# Tuning a nanobody against the thioesterase YigI

The target is the medium/long-chain acyl-CoA thioesterase YigI from Bacteroidota: MLDPQISERINASFGRQKLMQFYGATIEHIGKGTITISVPPTDFLLRTSGIFHGGVIAAMADTAGGYAATTLSPEDISFLTIEFKINFLRQAKGEKLIAKATVLKGGATITVVQTDLFTLNNHQETQVATSLITLIKASR

The starting nanobody is: QLQLVESGGGLVQAGGSMRLSCAASRNIEYWVLGWHRQAPGKQRELVAKIVQGLSWYADSVKGRFTISRDNTKNTVYLQMNSLKVEDTAVYYCAAKEGGKREVYWGQGTQVTVSS

Co-folded model of the target and the binder:
């Protein structure tokens, strides 16, 4: 069970992060080693075809990955992405873009997170991307 | 619970200017603030938003409208210049706490642009 102090710290940090605020992002779930975030299909997040920009998808994956790593830290430690790979699997069209991040390994120095991304249509999720994110703890 | 009260709407001649205000019942410093409008027979659309000094505008209003905020008064503004008949709508103030799902809305203020 996630320590309420960690959850409160993450909510405060996420709520003040300009990029996610500008996206209109929402935290759907926070757990130990996991976080789910979402954004609505606001016009500036979409290509003219109505699909989410790949850069938006990548930003969601990276952000969710960092916060998932943070759920494992009792201290207020920043995590920095040092490597990031994403595979775009399907066109991201839907009522919502959802990023689900899960820590695969939380080591002393290196944390590895998988973030999968989905679009929602008529209560059905379709996977549109998968990513692997390697993070390092930053001092302070 | 957040309450939003819009003011400043009314009748204005095409080419004119108008400033809308939206007073919040509490501190909104780290909130996403926006103005939406709904013209007769159309869907409500986002016109402008501001987050901690970063602003975005719909293409239909870029260069004519400016969103700003005064955190000491818990107030957000929409300065509307070079108004067109097409800008006629009910304008709504909206606020969302960062990371939260709920969006708070004002009651709306009518802006009517006459030719």

Residues are numbered sequentially along each chain, without an antibody numbering scheme. The nanobody's CDR1 and CDR2 loops meet a helical patch of the target, where Arg16, Lys18 and Gln21 lie alongside the aromatic Phe22 and Phe44. CDR3 reaches the target's Ala25 and the strand from Thr26 to Glu28.

All structures and binding effects here are computed, and none is measured in the laboratory. Each mutant is compared with the reference, the best design up to that point.

## 1. Leu54 to Asp

Leu54, in CDR2, rests against the target's Lys18 and Phe22. In this model, Asp renders the binder stickier toward the target, and the mutant becomes the reference.

Asp54 keeps the Phe22 contact and forms a salt bridge with Lys18, which the binder's Val51 now also touches. The charge pair probably outweighs the packing lost nearby: the binder's Lys49 leaves Phe44, and its Trp56 leaves both phenylalanines.

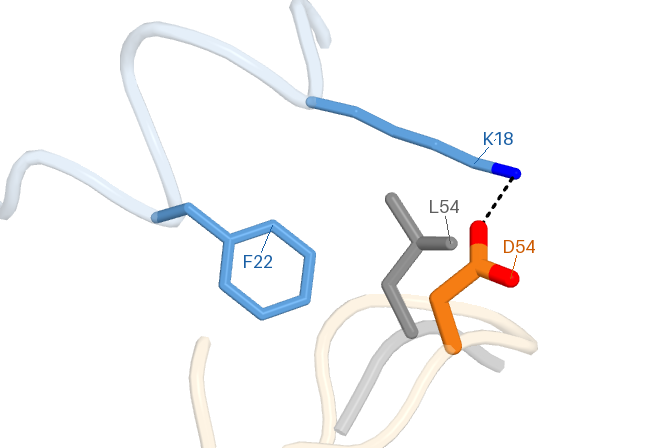
Leu54 to Asp beside Lys18 and Phe22, with the old side chain gray, the new one orange and target residues blue. In every panel, a dashed line is a polar contact in that particular model; the discussion ignores those that don't recur across predictions.

## 2. Gln52 to Trp

Gln52, in CDR2, hydrogen-bonds to the target's Gln21 and Arg16 backbone and leans on Lys18. Here Trp sharply lowers predicted binding, so Gln stays.

The mutant cannot be placed reliably on the target. A bulky indole presumably cannot reproduce the amide's hydrogen bonds.

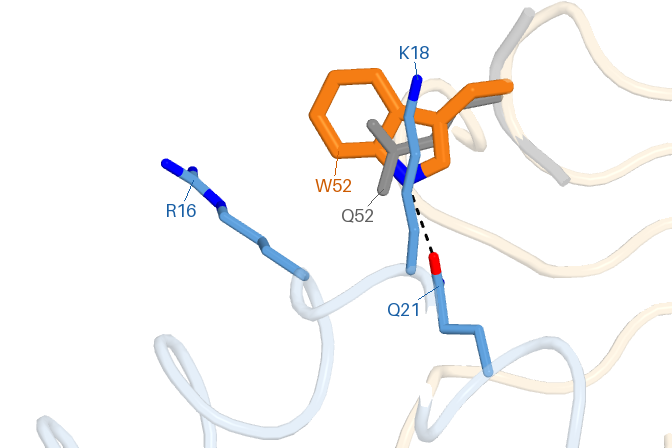
Gln52 to Trp, with the target's Arg16, Lys18 and Gln21.

## 3. Val51 to Gln

Val51, in CDR2, nestles among the target's Lys18, Gln21 and Phe22. For the binder carrying Gln, the predicted association is strongly disfavored relative to the reference, which keeps Val.

No dependable complex emerges. A longer, polar side chain is probably hard to bury where a compact hydrophobic one fits.

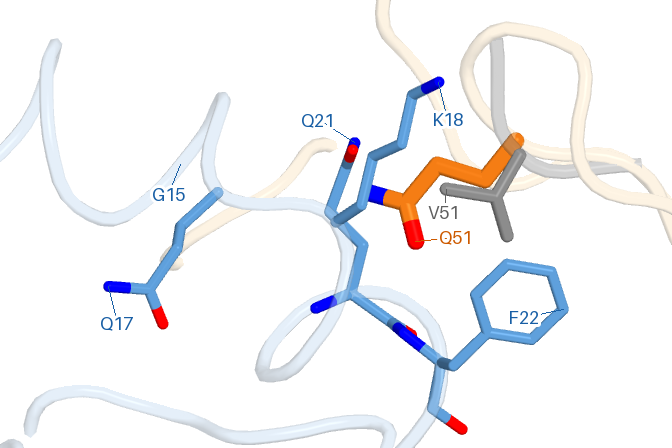
Val51 to Gln, overlaid on the reference pose near the target's Lys18, Gln21 and Phe22.

## 4. Lys49 to Met

Lys49, in CDR2, touches the target's Phe22 and hydrogen-bonds to its backbone. Met is predicted to make the binder stickier, and it joins Asp54 in the reference.

Met49 gives up the hydrogen bond but lies against both Phe22 and Phe44. The binder's Trp56 regains Phe44, and its Lys96 gains a hydrogen bond to the target's Thr26. A flexible, uncharged thioether likely suits this aromatic patch better than an ammonium group.

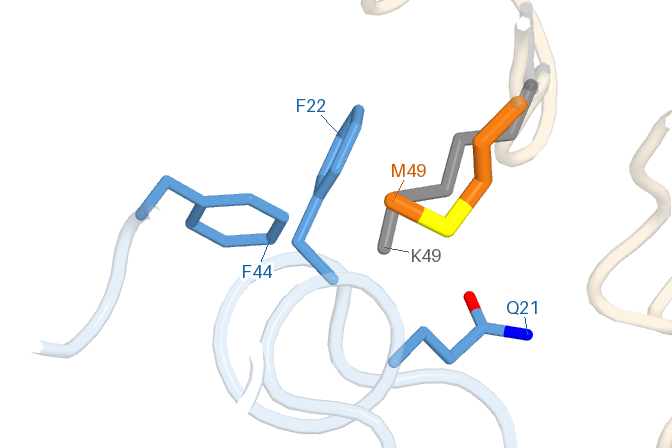
Lys49 to Met, with the target's Gln21, Phe22 and Phe44.

## 5. Asp54 to Met

Asp54 pairs with the target's Lys18 and touches Phe22. Here Met greatly lowers computed binding, and Asp is retained.

The binding mode is uncertain, but Met cannot form the salt bridge, a plausible cause of the drop.

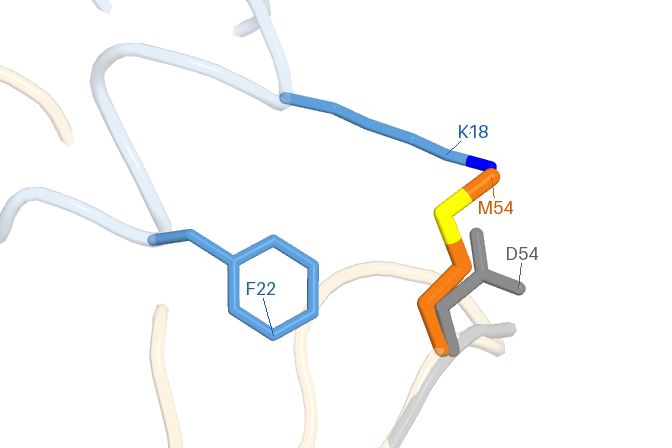
Asp54 to Met, overlaid on the reference pose beside the target's Lys18 and Phe22.

## 6. Met49 to Tyr

Met49 spans the target's Phe22 and Phe44. With Tyr in its place, the modelled association is heavily disfavored, so the reference stands.

Tyr49 touches only Phe22. The binder also loses the Trp56 contact with Phe44 and the Lys96 hydrogen bond to Thr26. The rigid ring seems unable to settle against this patch as Met does.

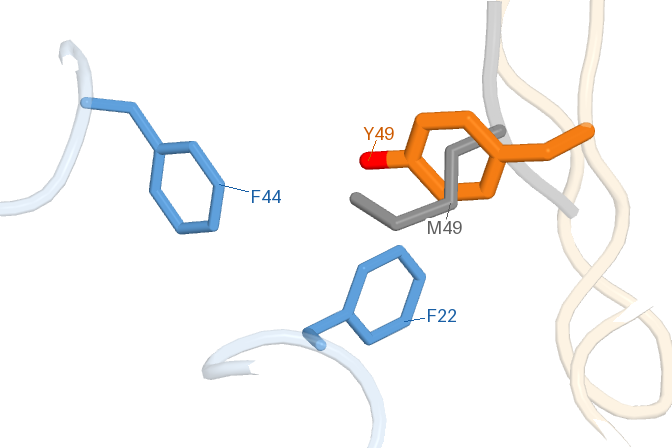
Met49 to Tyr, with the target's Phe22 and Phe44.

## 7. Gly98 to Glu

Gly98, in CDR3, just grazes the target's Gly15 and Gln21. In the prediction, Glu renders the binder far less sticky, and Gly stays.

The complex has no well-defined arrangement. There may be no room for a side chain so near the helix, or the loop may need glycine's backbone freedom.

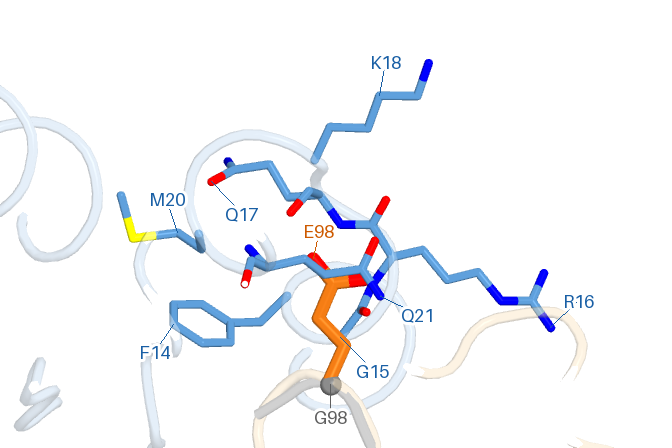
Gly98 to Glu, overlaid on the reference pose near the target's Phe14, Gly15 and Gln21.

## 8. Gln52 to Asp

Gln52 links the target's Arg16 backbone and Gln21 while lying against Lys18. Here Asp lowers predicted binding steeply and is not kept.

No trustworthy pose results. Although an acid looks attractive near Arg16 and Lys18, Asp is shorter and lacks the amide's hydrogen-bond donor, which probably matters more than charge.

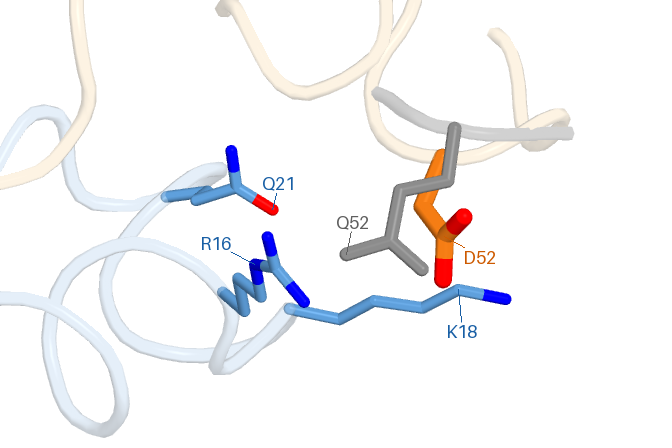
Gln52 to Asp, overlaid on the reference pose with the target's Arg16, Lys18 and Gln21.

## 9. Val32 to His

Val32, in CDR1, sits against the target's Gln21. For the binder carrying His, the computed association is strongly disfavored, leaving the reference unchanged.

The mutant finds no convincing placement. The larger, more polar imidazole may crowd the helix around Gln21.

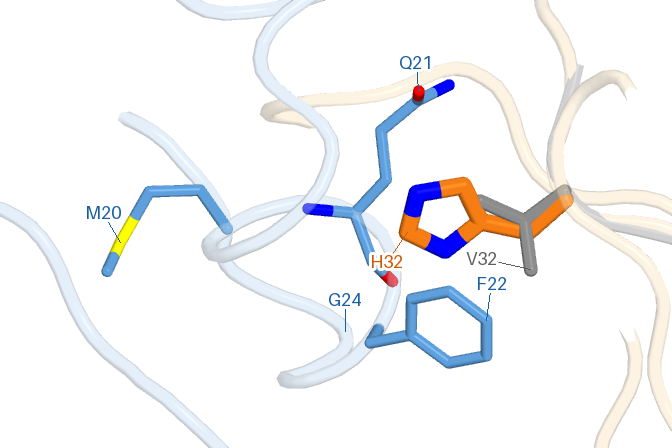
Val32 to His, overlaid on the reference pose near the target's Met20, Gln21, Phe22 and Gly24.

## 10. Gly98 to Gln

Gly98 makes only glancing contact with the target's Gly15 and Gln21. Gln is predicted to leave the binder much less sticky, so Gly remains.

Again the pose is unresolved. Since neutral Gln fares like Glu, size or backbone geometry is a likelier cause than charge.

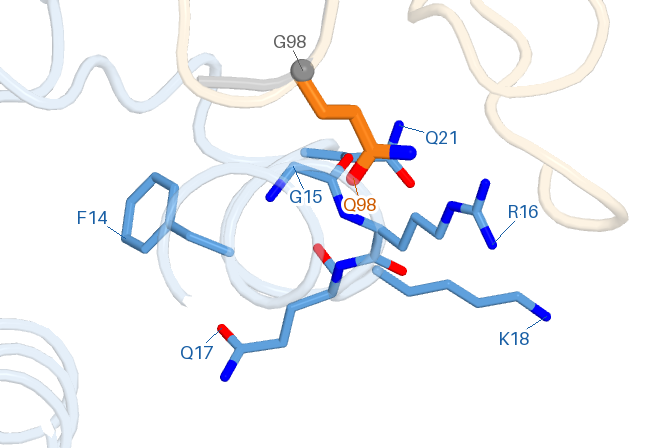
Gly98 to Gln, overlaid on the reference pose near the target's Phe14, Gly15 and Gln21.

## 11. Gly99 to Glu

Gly99, in CDR3, hydrogen-bonds backbone to backbone with the target's Ile27. Here Glu markedly lowers modelled binding, a large loss, and Gly is kept.

The mutant's contacts cannot be read with confidence. A side chain could prevent the close approach that pairing with the strand requires.

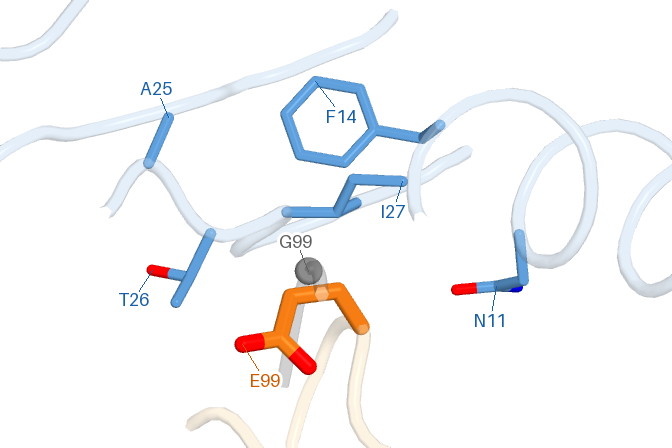
Gly99 to Glu, with the target's Asn11, Phe14, Ala25, Thr26 and Ile27.

## 12. Val32 to Ala

Val32 contacts the target at Gln21. For the binder carrying Ala, the predicted association is favored over the reference, and Ala32 is carried forward with Met49 and Asp54.

Ala32 still touches Gln21, while the binder's Trp56 regains the target's Phe22 and Lys96 now meets the target's Gly24. Together with the His result, this suggests that less bulk here lets the other loops seat more closely.

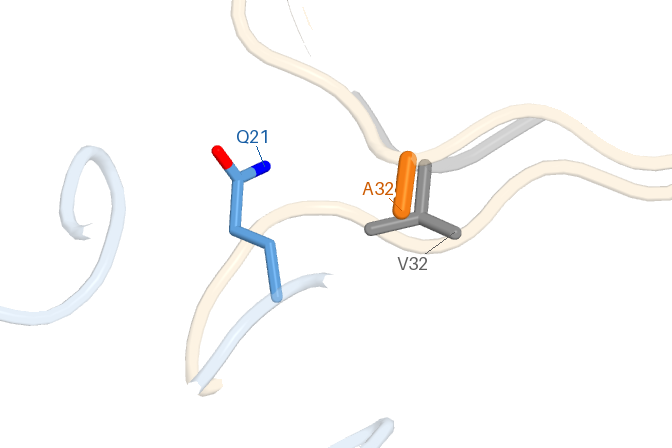
Val32 to Ala, with the target's Gln21.

## 13. Asp54 to Met, with Ala32 in place

In the new reference, Asp54 still forms its salt bridge with the target's Lys18 and touches Phe22. In this model, Met renders the binder far less sticky, so Asp stays.

This time the contacts are readable: Met54 lies against Lys18 and Phe22 without a charge pair. The binder's Val51 also loses Lys18, and its Trp56 loses Phe22. As with Leu, hydrophobic contact appears a poor substitute for the salt bridge.

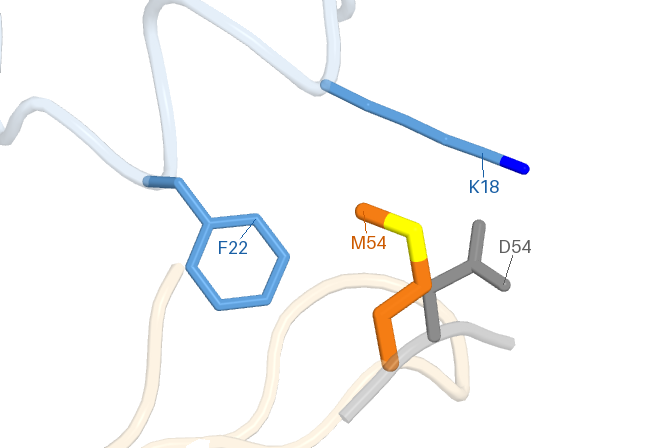
Asp54 to Met, with the target's Lys18 and Phe22.

## 14. Tyr30 to Phe

Tyr30, in CDR1, rests on the target's Arg16, and its backbone hydrogen-bonds to the target's Gln21. Here Phe keeps predicted binding about steady, and the reference retains Tyr.

Phe30 preserves the backbone bond but loses the Arg16 contact, suggesting that neither this contact nor the hydroxyl contributes much.

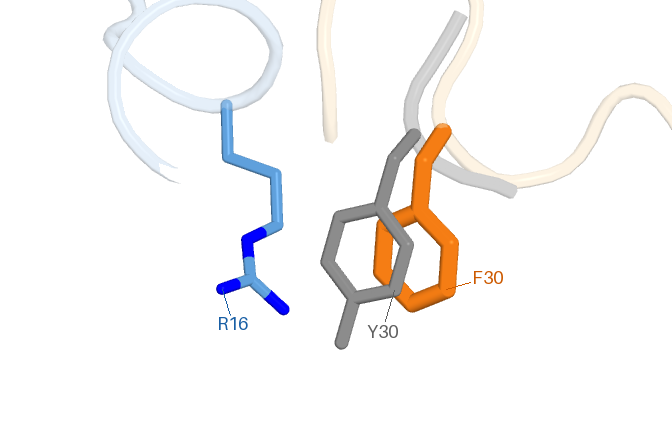
Tyr30 to Phe, with the target's Arg16.

## 15. Gln52 to Phe

Gln52 still touches the target's Lys18 and bonds to its Gln21 and Arg16 backbone. With Phe here, the computed association is disfavored relative to the reference, and Gln remains.

Phe52 keeps the Lys18 contact but makes neither hydrogen bond. Taken with Trp and Asp, this points to the amide's reach and bonding pattern as what the site prefers.

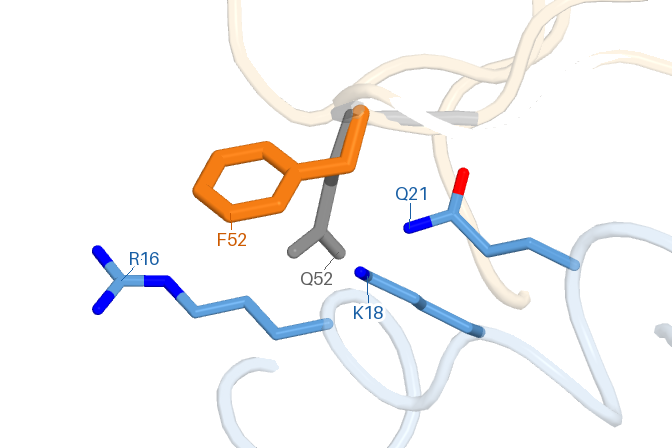
Gln52 to Phe, with the target's Arg16, Lys18 and Gln21.

## 16. Gly99 to Met

In the current reference, Gly99 makes main-chain hydrogen bonds with the target's Ala25 and Ile27. Met is predicted to make the binder far less sticky and is not adopted.

No reliable pose is found. Hydrophobic Met and charged Glu both cost heavily, so the likely problem is having a side chain this close to the strand.

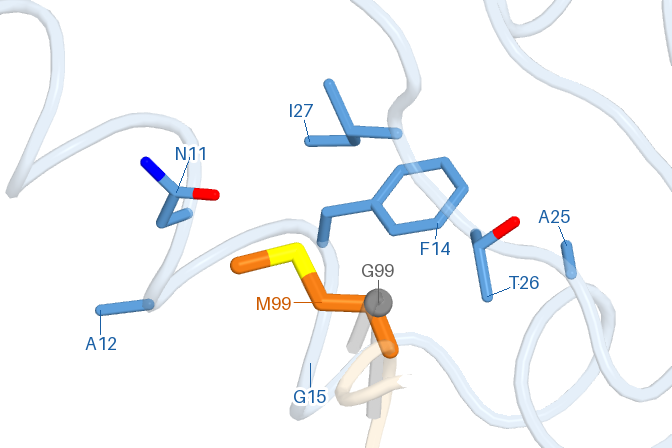
Gly99 to Met, with target residues including Asn11, Phe14, Ala25 and Ile27.

## The best design and what the target wants

The best design combines Val32 to Ala, Lys49 to Met and Leu54 to Asp. It is predicted to bind far better than the start, and its interface is modelled with confidence.

Its sequence is: QLQLVESGGGLVQAGGSMRLSCAASRNIEYWALGWHRQAPGKQRELVAMIVQGDSWYADSVKGRFTISRDNTKNTVYLQMNSLKVEDTAVYYCAAKEGGKREVYWGQGTQVTVSS

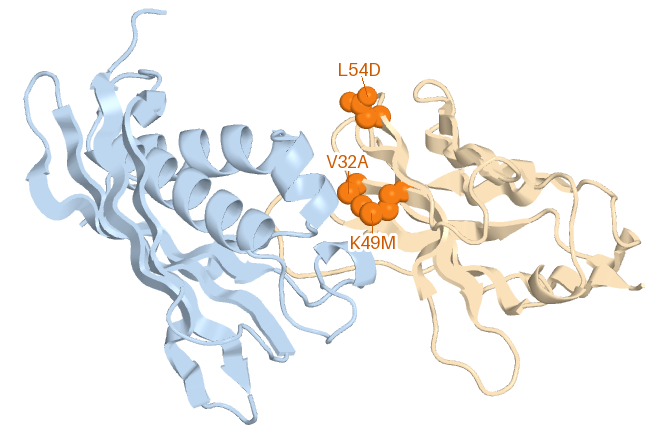
The whole final complex, with the target pale blue, the binder pale orange, and the side chains of Ala32, Met49 and Asp54 as orange spheres.

Against the target's helical patch, the predictions favor a CDR2 with an acid at 54 to pair with Lys18, a glutamine at 52 to bond with Gln21 and the Arg16 backbone, and a compact hydrophobic residue at 51. Over the target's Phe22 and Phe44 they favor flexible, nonpolar Met at binder position 49, accompanied by Trp56, with framework Leu46 also touching Phe44. In CDR1, a small side chain is preferred at 32, while 30 accepts Tyr or Phe.

In CDR3, the predictions favor glycine at 98 and 99, the latter pairing with the target's backbone. The binder's Lys96 contacts the target from Gly24 to Thr26, and its Arg101 forms a salt bridge with Glu28, though these residues, like Leu46 and Trp56, are untested by mutation.

The changes to avoid, as modelled, are side chains at those glycines, rings at 32 or 49, a longer polar residue at 51, an aromatic or short acid at 52, and a hydrophobic residue in place of the acid at 54.